Mutating a nanobody against antibiotic biosynthesis monooxygenase

Target, antibiotic biosynthesis monooxygenase from Enterobacterales: MALWQATFIFEKREYDDEFYALNKQIEQATLQSTGYLGMDSFRSADGKRLINNYYWSEREGMDASINDAHHLQAKQKSTQWIAGYQVIIAQIESTHNHQLEHPLQSFSHR

Starting nanobody binder, numbered sequentially along the chain: QVQLVEYGGGSVQAGGYLRLSCVASGSISSFNSVGWYRQAPGKERELVASIMINGAILYADSVKGRFTISRDNAKNTVYLQMNSLKPEDTAVYYCAALRFGFEAKRYWGQGTQVTVSS

The predicted pose of the binder on its target:
């Protein structure tokens, strides 16, 4: 069984009501996507850089979340809310976990 | 906003048991994780047990085999069954929930004291 990861690294500008409305729809689509396993989120020490990692057991679910219409709409306006970003899409070759709460914790030794 | 309220703390003799519950004011079914942390005097808060949105459960090594976490999403409640309690389990126990979001946010209860005397 293949495991999939999308990583979104970004530095925010400023969020408004339009952003929050779109993001709610994006989050709902991701939560309902096939094979969704969860996320984790981190900040740089100065709080300026954020890293969101999302995980799936089904590529179809990852692709559906990425291509969601509200997500694409948010990308078109992203410079309004996000100063810069990096996206990484990956298939996970292996994973190992020891005593850490994580979306992939049950897939250790694969 | 999600509010978390812990119940079931108290004093017990070593070898005894307690059952903690945490009632959320909003839905926890969409949360990335829900769980229990504890903090003893002079120590940092530490994870005791958690349940991920995908159903995966993690226990701290110090409580494995003695504690059991569970949840009832319909009641927005998380439970911690604590058996074979030891004095070193004495701490304030906090319910926590990590909300899925563009900027993740962890919500904390106000804590409930568990005291285990020898």
């Amino acid at each position: 069984m293949a495991l999939w990861q999308a990583t979104f690294i970004f530095e925010k500008r400023e969020y408004d009501d339009e952003f929050y409305a779109l993001n709610k729809q994006i989050e709902q689509a991701t939560l309902q996507s096939t094979g969704y396993l969860g996320m984790d989120s981190f900040r740089s020490a100065d709080g300026k850089r954020l890293i969101n990692n999302y995980y799936w057991s089904e590529r179809e679910g990852m692709d559906a979340s990425i291509n969601d219409a509200h997500h694409l709409q948010a990308k078109q306006k992203s410079t309004q809310w996000i100063a810069g970003y990096q996206v990484i899409i990956a298939q996970i070759e292996s994973t190992h976990n020891h005593q850490l709460e994580h979306p992939l914790q049950s897939f250790s030794h694969r | 906003q999600v509010q978390l309220v812990e119940y079931g703390g108290g004093s017990v003799q070593a070898g005894g048991y307690l059952r903690l519950s945490c009632v959320a004011s909003g839905s926890i079914s969409s949360f990335n994780s829900v769980g229990w942390y504890r903090q003893a005097p002079g120590k940092e808060r530490e994870l005791v047990a958690s349940i991920m949105i995908n159903g995966a459960i993690l226990y701290a090594d110090s409580v494995k085999g003695r504690f059991t976490i569970s949840r009832d999403n319909a009641k927005n409640t998380v439970y911690l069954q604590m058996n074979s309690l030891k004095p070193e389990d004495t701490a304030v126990y906090y319910c926590a929930a990590l909300r899925f979001g563009f900027e993740a946010k962890r919500y904390w209860g106000q804590g409930t004291q568990v005291t285990v005397s020898s």

All structures and changes in binding here are computed predictions, not measurements.

1. Q: The binder's Asn32 hydrogen-bonds to the backbone of target Met39, and its Met52 rests against target Glu101, His102 and Pro103. Do methionine in place of Asn32 and serine in place of Met52 strengthen binding? A: No, predicted binding gets much weaker, and the starting design remains the baseline. The mutant has no reliable placement. Losing either the hydrogen-bonding amide or Met52's nonpolar surface could be responsible.

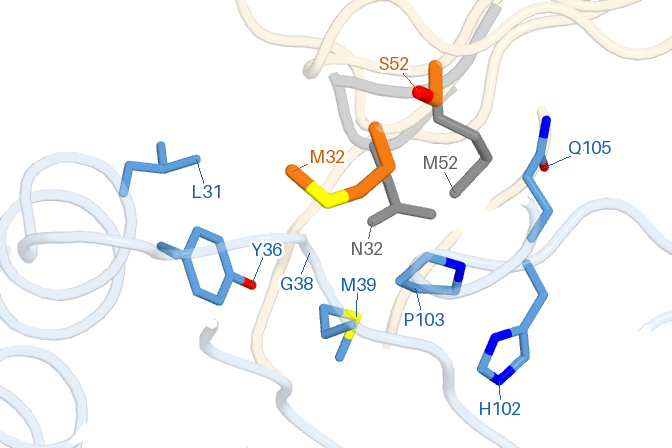
Methionine in place of Asn32 and serine in place of Met52 near target Met39, His102 and Pro103, with old side chains gray, new ones orange and target residues blue. Throughout, dashed lines are the polar contacts of just the one model drawn; the discussion ignores those that don't recur across predictions.

2. Q: Binder Ser33 hydrogen-bonds to target Glu101, Phe100 touches target Leu31, Tyr36 and Met39, and Phe102 sits among target Phe8, Phe10, Tyr15 and Phe19. Could you help me understand how tyrosine in place of Ser33, valine in place of Phe100 and aspartate in place of Phe102 affect recognition? A: Predicted recognition suffers, so the baseline stays. The new contacts are uncertain, but burying a charge among aromatic rings is one plausible cost.

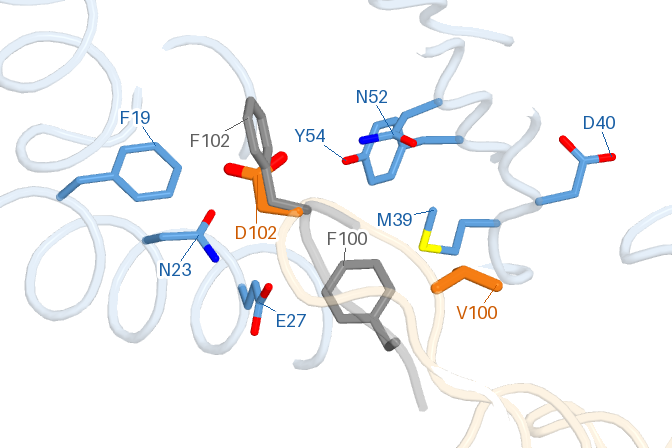
Aspartate in place of Phe102 and valine in place of Phe100, laid onto the baseline's pose near target Phe19, Glu27 and Met39.

3. Q: Binder Ser30 grazes target Leu31, Phe100 covers the patch around target Tyr36, and Phe102 occupies the aromatic pocket. Tell me if methionine in place of Ser30, tryptophan in place of Phe100 and tyrosine in place of Phe102 compromise binding. A: Yes, modelled binding is compromised, and the mutant is dropped. Met30 finds no lasting contact, Tyr102 stays in the pocket, and Trp100 shifts to target Met39, Asp40 and Ser41. Binder Arg99 gains a salt bridge to target Glu27, but binder Asn32 loses its hydrogen bond. The larger rings may displace the CDR3 loop that carries them.

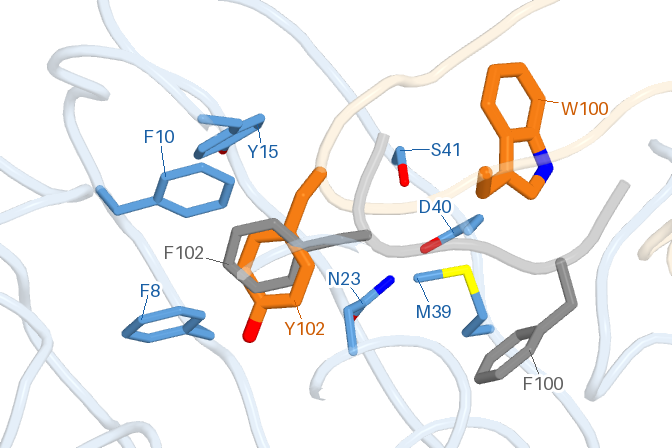
Tyrosine in place of Phe102 and tryptophan in place of Phe100, with target Phe10, Tyr15, Met39 and Ser41.

4. Q: Binder Asn54 hydrogen-bonds to the target backbone at Leu37 and Pro103, Phe100 lies against target Leu31 and Tyr36, and Ala104 brushes target Ser41. With methionine in place of both Asn54 and Phe100, and asparagine in place of Ala104, is binding tightened or loosened? A: Loosened, by the look of the prediction, so the baseline holds. Met54 touches target Tyr36 and Leu37, Met100 moves toward target Asp40, and Asn104 bonds to target Ser41. These contacts probably fail to repay the hydrogen bonds lost at binder positions 54 and 32.

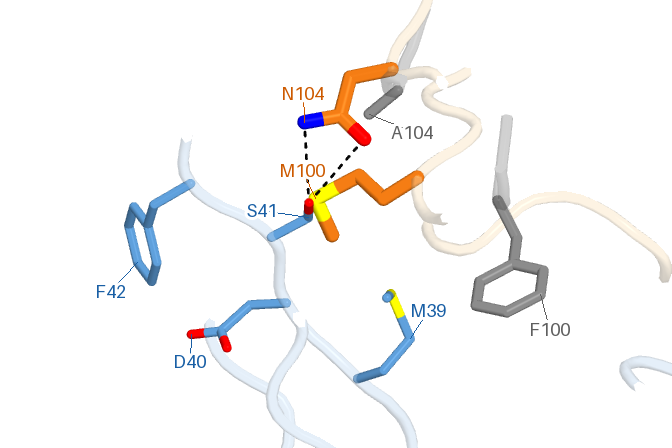
Methionine in place of Phe100 and asparagine in place of Ala104 near target Met39, Asp40 and Ser41, with the old binder laid onto the new pose.

5. Q: Binder Ser33 bonds to target Glu101, Asn54 bonds to the target backbone, and Gly101 skims target Glu27, Met39 and Asn52. State how aspartate in place of Ser33, valine in place of Asn54 and serine in place of Gly101 alter the interaction. A: The computed interaction is greatly diminished, and none is kept. No dependable bound structure emerges. Aspartate may repel target Glu101, and valine's side chain cannot form hydrogen bonds.

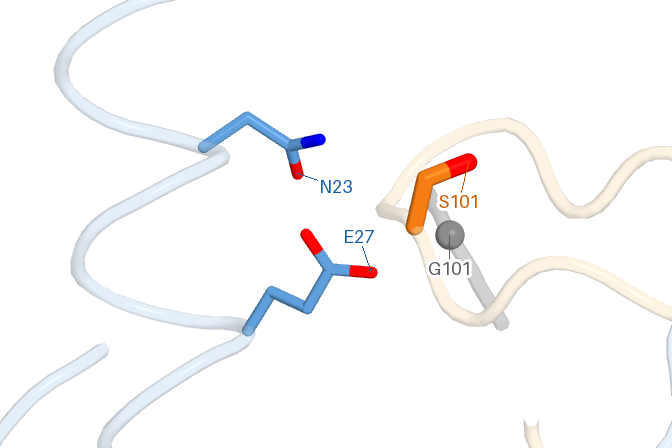
Serine in place of Gly101, beside target Asn23 and Glu27.

6. Q: Binder Ser30 just reaches target Leu31, while Phe102 nestles among the target's aromatic rings. Do arginine in place of Ser30 and tyrosine in place of Phe102 strengthen binding? A: No, binding is predicted to weaken, and the baseline stands. The mutant cannot be placed with confidence. Both mutants carrying Tyr102 so far fare worse, suggesting that a hydroxyl suits the pocket poorly, though neither isolates it.

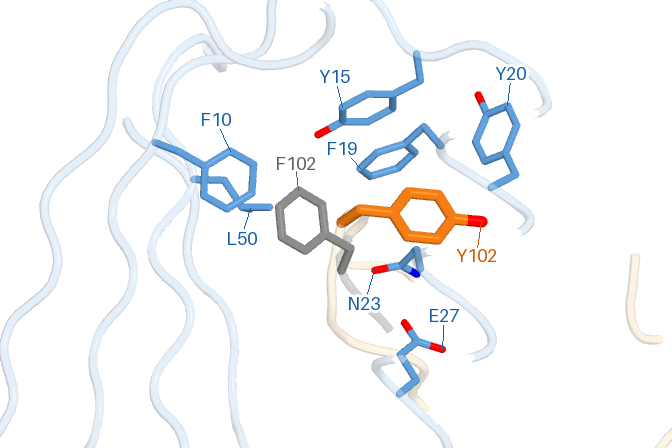
Tyrosine in place of Phe102, among target Phe10, Tyr15, Phe19 and Asn23.

7. Q: Binder Ile53 lightly contacts target Leu31, Leu37 and Gly38, and Leu58 lies along target Gln99, Leu100 and Glu101. I wonder what leucine in place of Ile53 and tyrosine in place of Leu58 do to recognition. A: Predicted recognition looks essentially the same, so the baseline is retained. Leu53 settles against target Leu31, and Tyr58 keeps leucine's partners. Binder Asn32 loses its hydrogen bond, and Phe100 slides toward target Asp40 and Ser41. Gains and losses may cancel.

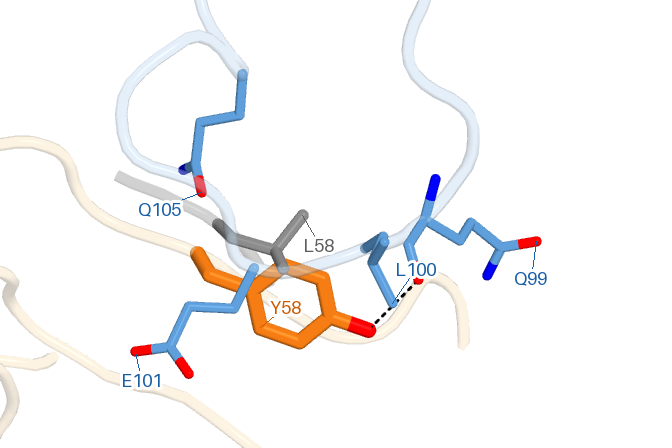
Tyrosine in place of Leu58, alongside target Gln99, Leu100, Glu101 and Gln105.

8. Q: Binder Ser50 hydrogen-bonds to target Glu101, and Ile53 sits loosely by target Leu31. Tell me if leucine in place of Ser50 and valine in place of Ile53 compromise binding. A: Yes, predicted binding is severely compromised, and both are discarded. No trustworthy pose is found. Leu50 is the likelier culprit, since it replaces a small hydrogen-bond donor with nonpolar bulk beside a carboxylate.

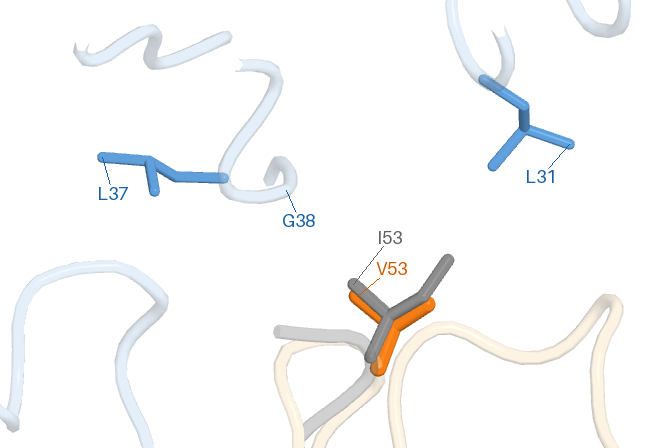
Valine in place of Ile53, near target Leu31, Leu37 and Gly38.

9. Q: Binder Phe102 contacts target Phe8, Phe10, Tyr15, Phe19, Asn23 and Ile82, while Ala104 hardly reaches target Ser41. With methionine in place of Phe102 and proline in place of Ala104, is binding tightened or loosened? A: Tightened, according to the prediction, and this mutant becomes the baseline. Met102 still touches the pocket's phenylalanines and keeps the backbone hydrogen bonds to target Glu27 and Asn52. Pro104 presses against target Met39 and Ser41, and may also stiffen the loop in a useful shape. Either mutation could contribute.

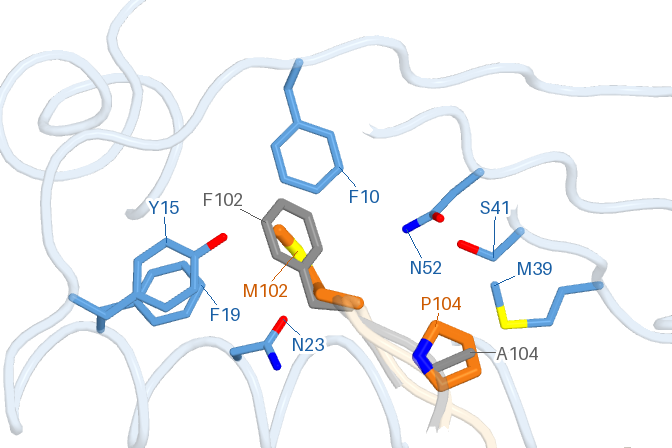
Methionine in place of Phe102 and proline in place of Ala104, with target Phe10, Phe19, Met39 and Ser41.

10. Q: Binder Ser50 bonds to target Glu101, Leu58 lines target Gln99 through Glu101, and Phe100 covers target Leu31 and Tyr36. State how isoleucine in place of both Ser50 and Leu58, with tyrosine in place of Phe100, alters the interaction. A: The modelled interaction is sharply diminished, leaving the baseline unchanged. Ile50 touches target Glu101 without bonding, Ile58 meets target Glu101 and Gln105, and Tyr100 shifts toward target Asp40. Binder Asn32 loses hold of target Met39. Another large drop with a nonpolar residue at position 50 suggests that the serine matters.

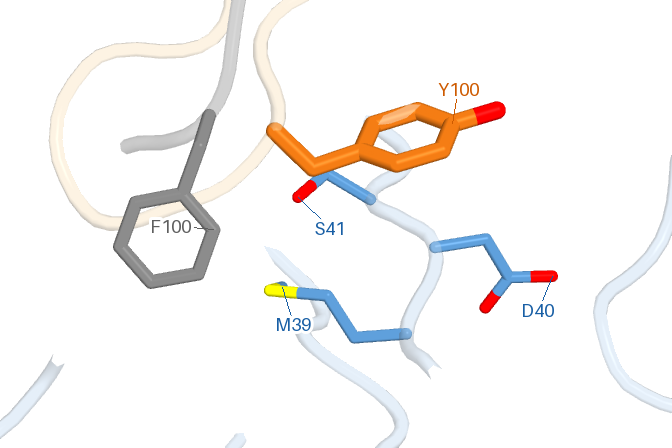
Tyrosine in place of Phe100 near target Met39, Asp40 and Ser41, with the old binder laid onto the new pose.

11. Q: Binder Arg99 has no consistent target partner, and Met102 touches target Phe8, Phe10 and Phe19. Do leucine in place of Arg99 and phenylalanine in place of Met102 strengthen binding? A: No, predicted binding stays about the same, and neither is adopted. Leu99 also lacks a partner. Phe102 regains its broader contacts, while binder Glu103 loses a salt bridge to target Lys12. The pocket seems to accept either side chain, hinting that Pro104 drives the earlier gain.

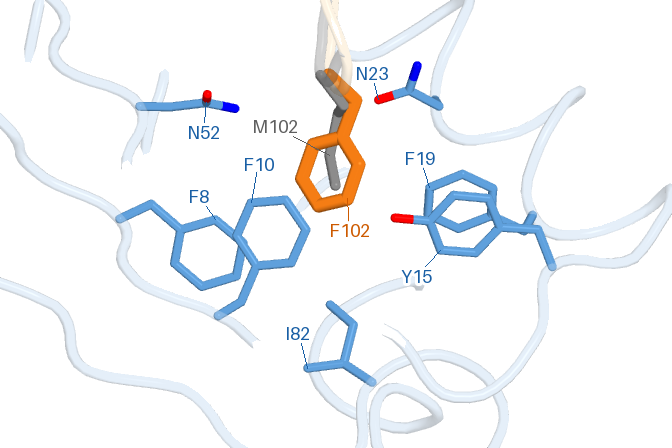
Phenylalanine in place of Met102, among target Phe8, Phe10, Tyr15 and Phe19.

12. Q: The backbone of binder Ile57 hydrogen-bonds to target Gln105, and Leu58 rests along target Gln99 through Glu101. Could you explain how aspartate in place of Ile57 and valine in place of Leu58 affect recognition? A: Recognition is predicted to suffer, so the baseline stays. Asp57 only grazes target Gln105, and Val58 trades leucine's partners for that same glutamine. Like isoleucine, valine branches close to the backbone and may cover this stretch less well than leucine or tyrosine.

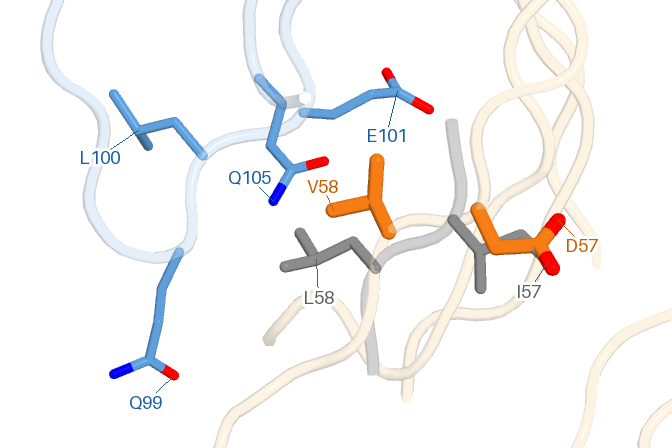
Valine in place of Leu58 and aspartate in place of Ile57, near target Gln99, Glu101 and Gln105.

13. Q: Binder Ile57 bonds to target Gln105, Phe100 spreads over target Glu27, Thr30, Leu31, Tyr36, Met39 and Tyr54, and Met102 occupies the aromatic pocket. Tell me if valine in place of Ile57, proline in place of Phe100 and isoleucine in place of Met102 compromise binding. A: They don't; they strengthen predicted binding, and all enter the baseline. Val57 keeps the backbone bond, Pro100 touches only target Met39, and Ile102 meets target Phe10, Phe19 and Asn23. Binder Ile53 and Glu103 settle against target Leu31 and Tyr15, respectively. Contacts alone hardly explain the gain; proline may help preorganise the loop.

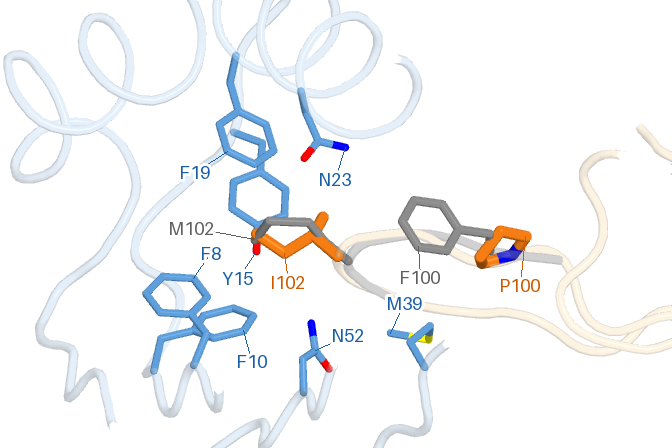
Isoleucine in place of Met102 and proline in place of Phe100, with target Phe10, Phe19, Asn23 and Met39.

14. Q: Binder Ala56 leans on target Gln105, while Arg99 makes no lasting contact. With glycine in place of Ala56 and glutamate in place of Arg99, is binding tightened or loosened? A: Tightened, as modelled, and both are carried forward. The backbones of binder Gly56 and Ser50 now hydrogen-bond to target Gln105, while Val57 gives up its bond. Removing the methyl group may let that glutamine sit closer. Glu99 has no steady partner, though a longer-range charge effect is possible.

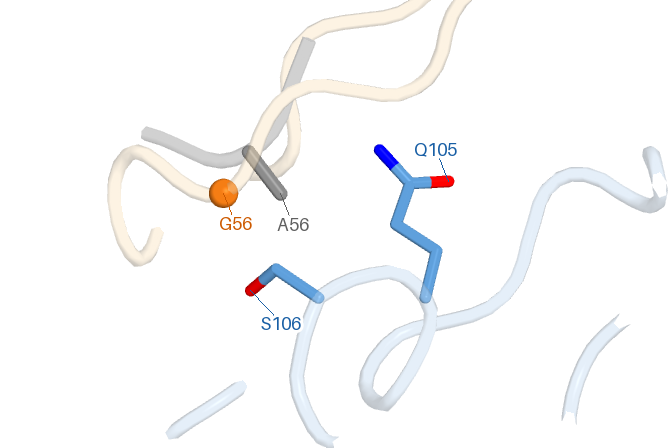
Glycine in place of Ala56, beside target Gln105 and Ser106.

15. Q: Binder Asn54 bonds to the target backbone at Leu37 and Pro103, and Gly101 brushes target Glu27, Met39, Asn52 and Tyr54. State how tryptophan in place of Asn54 and tyrosine in place of Gly101 alter the interaction. A: The predicted interaction is diminished, and the baseline holds. Trp54 keeps those bonds and adds contact with target Ser106 and Phe107, while Tyr101 makes only glancing contact. The contacts do not explain the loss; perhaps the loop needs glycine's backbone freedom at position 101.

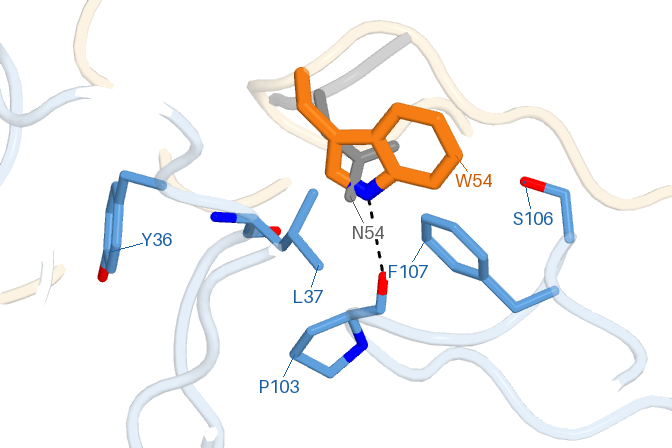
Tryptophan in place of Asn54, near target Leu37, Pro103, Ser106 and Phe107.

16. Q: Binder Val57 now just skims target Gln105 and Ser106, as Pro100 does target Glu27 and Met39. Do threonine in place of Val57 and tyrosine in place of Pro100 strengthen binding? A: No, computed binding gets weaker, and neither is kept. Thr57 remains peripheral, while Tyr100 covers target Glu27, Thr30, Leu31, Tyr36 and Met39. A loss despite broader contact supports a role for proline in shaping the loop, although Thr57 may share the blame.

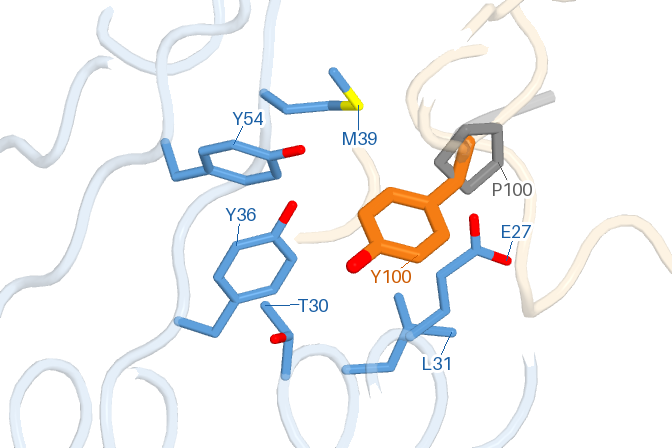
Tyrosine in place of Pro100, against target Glu27, Leu31, Tyr36 and Met39.

The best design is mutant 14, which is predicted to bind far better than the start and has a confidently modelled interface. It carries Gly56, Val57, Glu99, Pro100, Ile102 and Pro104.

Final sequence: QVQLVEYGGGSVQAGGYLRLSCVASGSISSFNSVGWYRQAPGKERELVASIMINGGVLYADSVKGRFTISRDNAKNTVYLQMNSLKPEDTAVYYCAALEPGIEPKRYWGQGTQVTVSS

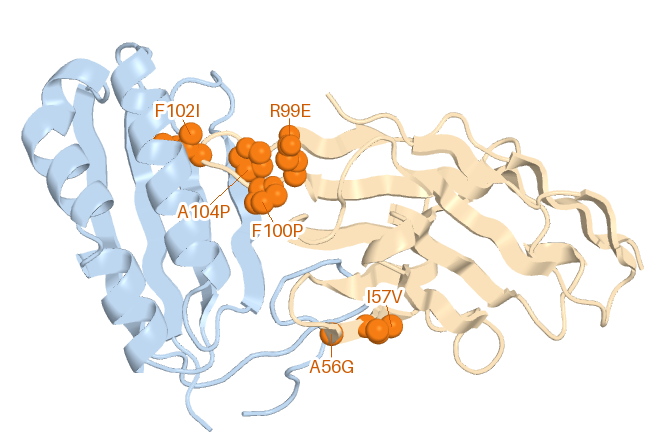
The whole final complex, with the target pale blue, the binder pale orange and side chains that differ from the start as orange spheres.

Against this target, the predictions favor a nonpolar side chain at binder position 102, seated by target Phe10 and Phe19, with its backbone bonded to target Glu27 and Asn52. Around it, they favor binder Pro100, Gly101 and Pro104, apparently more for loop shape than for breadth of contact. Binder Glu103 pairs with target Lys12 and Arg43, and binder Arg106 with target Glu101, though neither binder residue is tested by mutation.

Elsewhere, they favor compact polar binder residues: Ser33 and Ser50 facing target Glu101, and Asn32 and Asn54 facing the target backbone. Glycine suits binder position 56 beside target Gln105, and leucine suits 58. They disfavor nonpolar bulk at 50, aspartate or tyrosine at 33 or 102, valine or isoleucine at 58, and tyrosine, tryptophan or methionine at 100. Because every mutant combines mutations, each single-position preference remains an inference.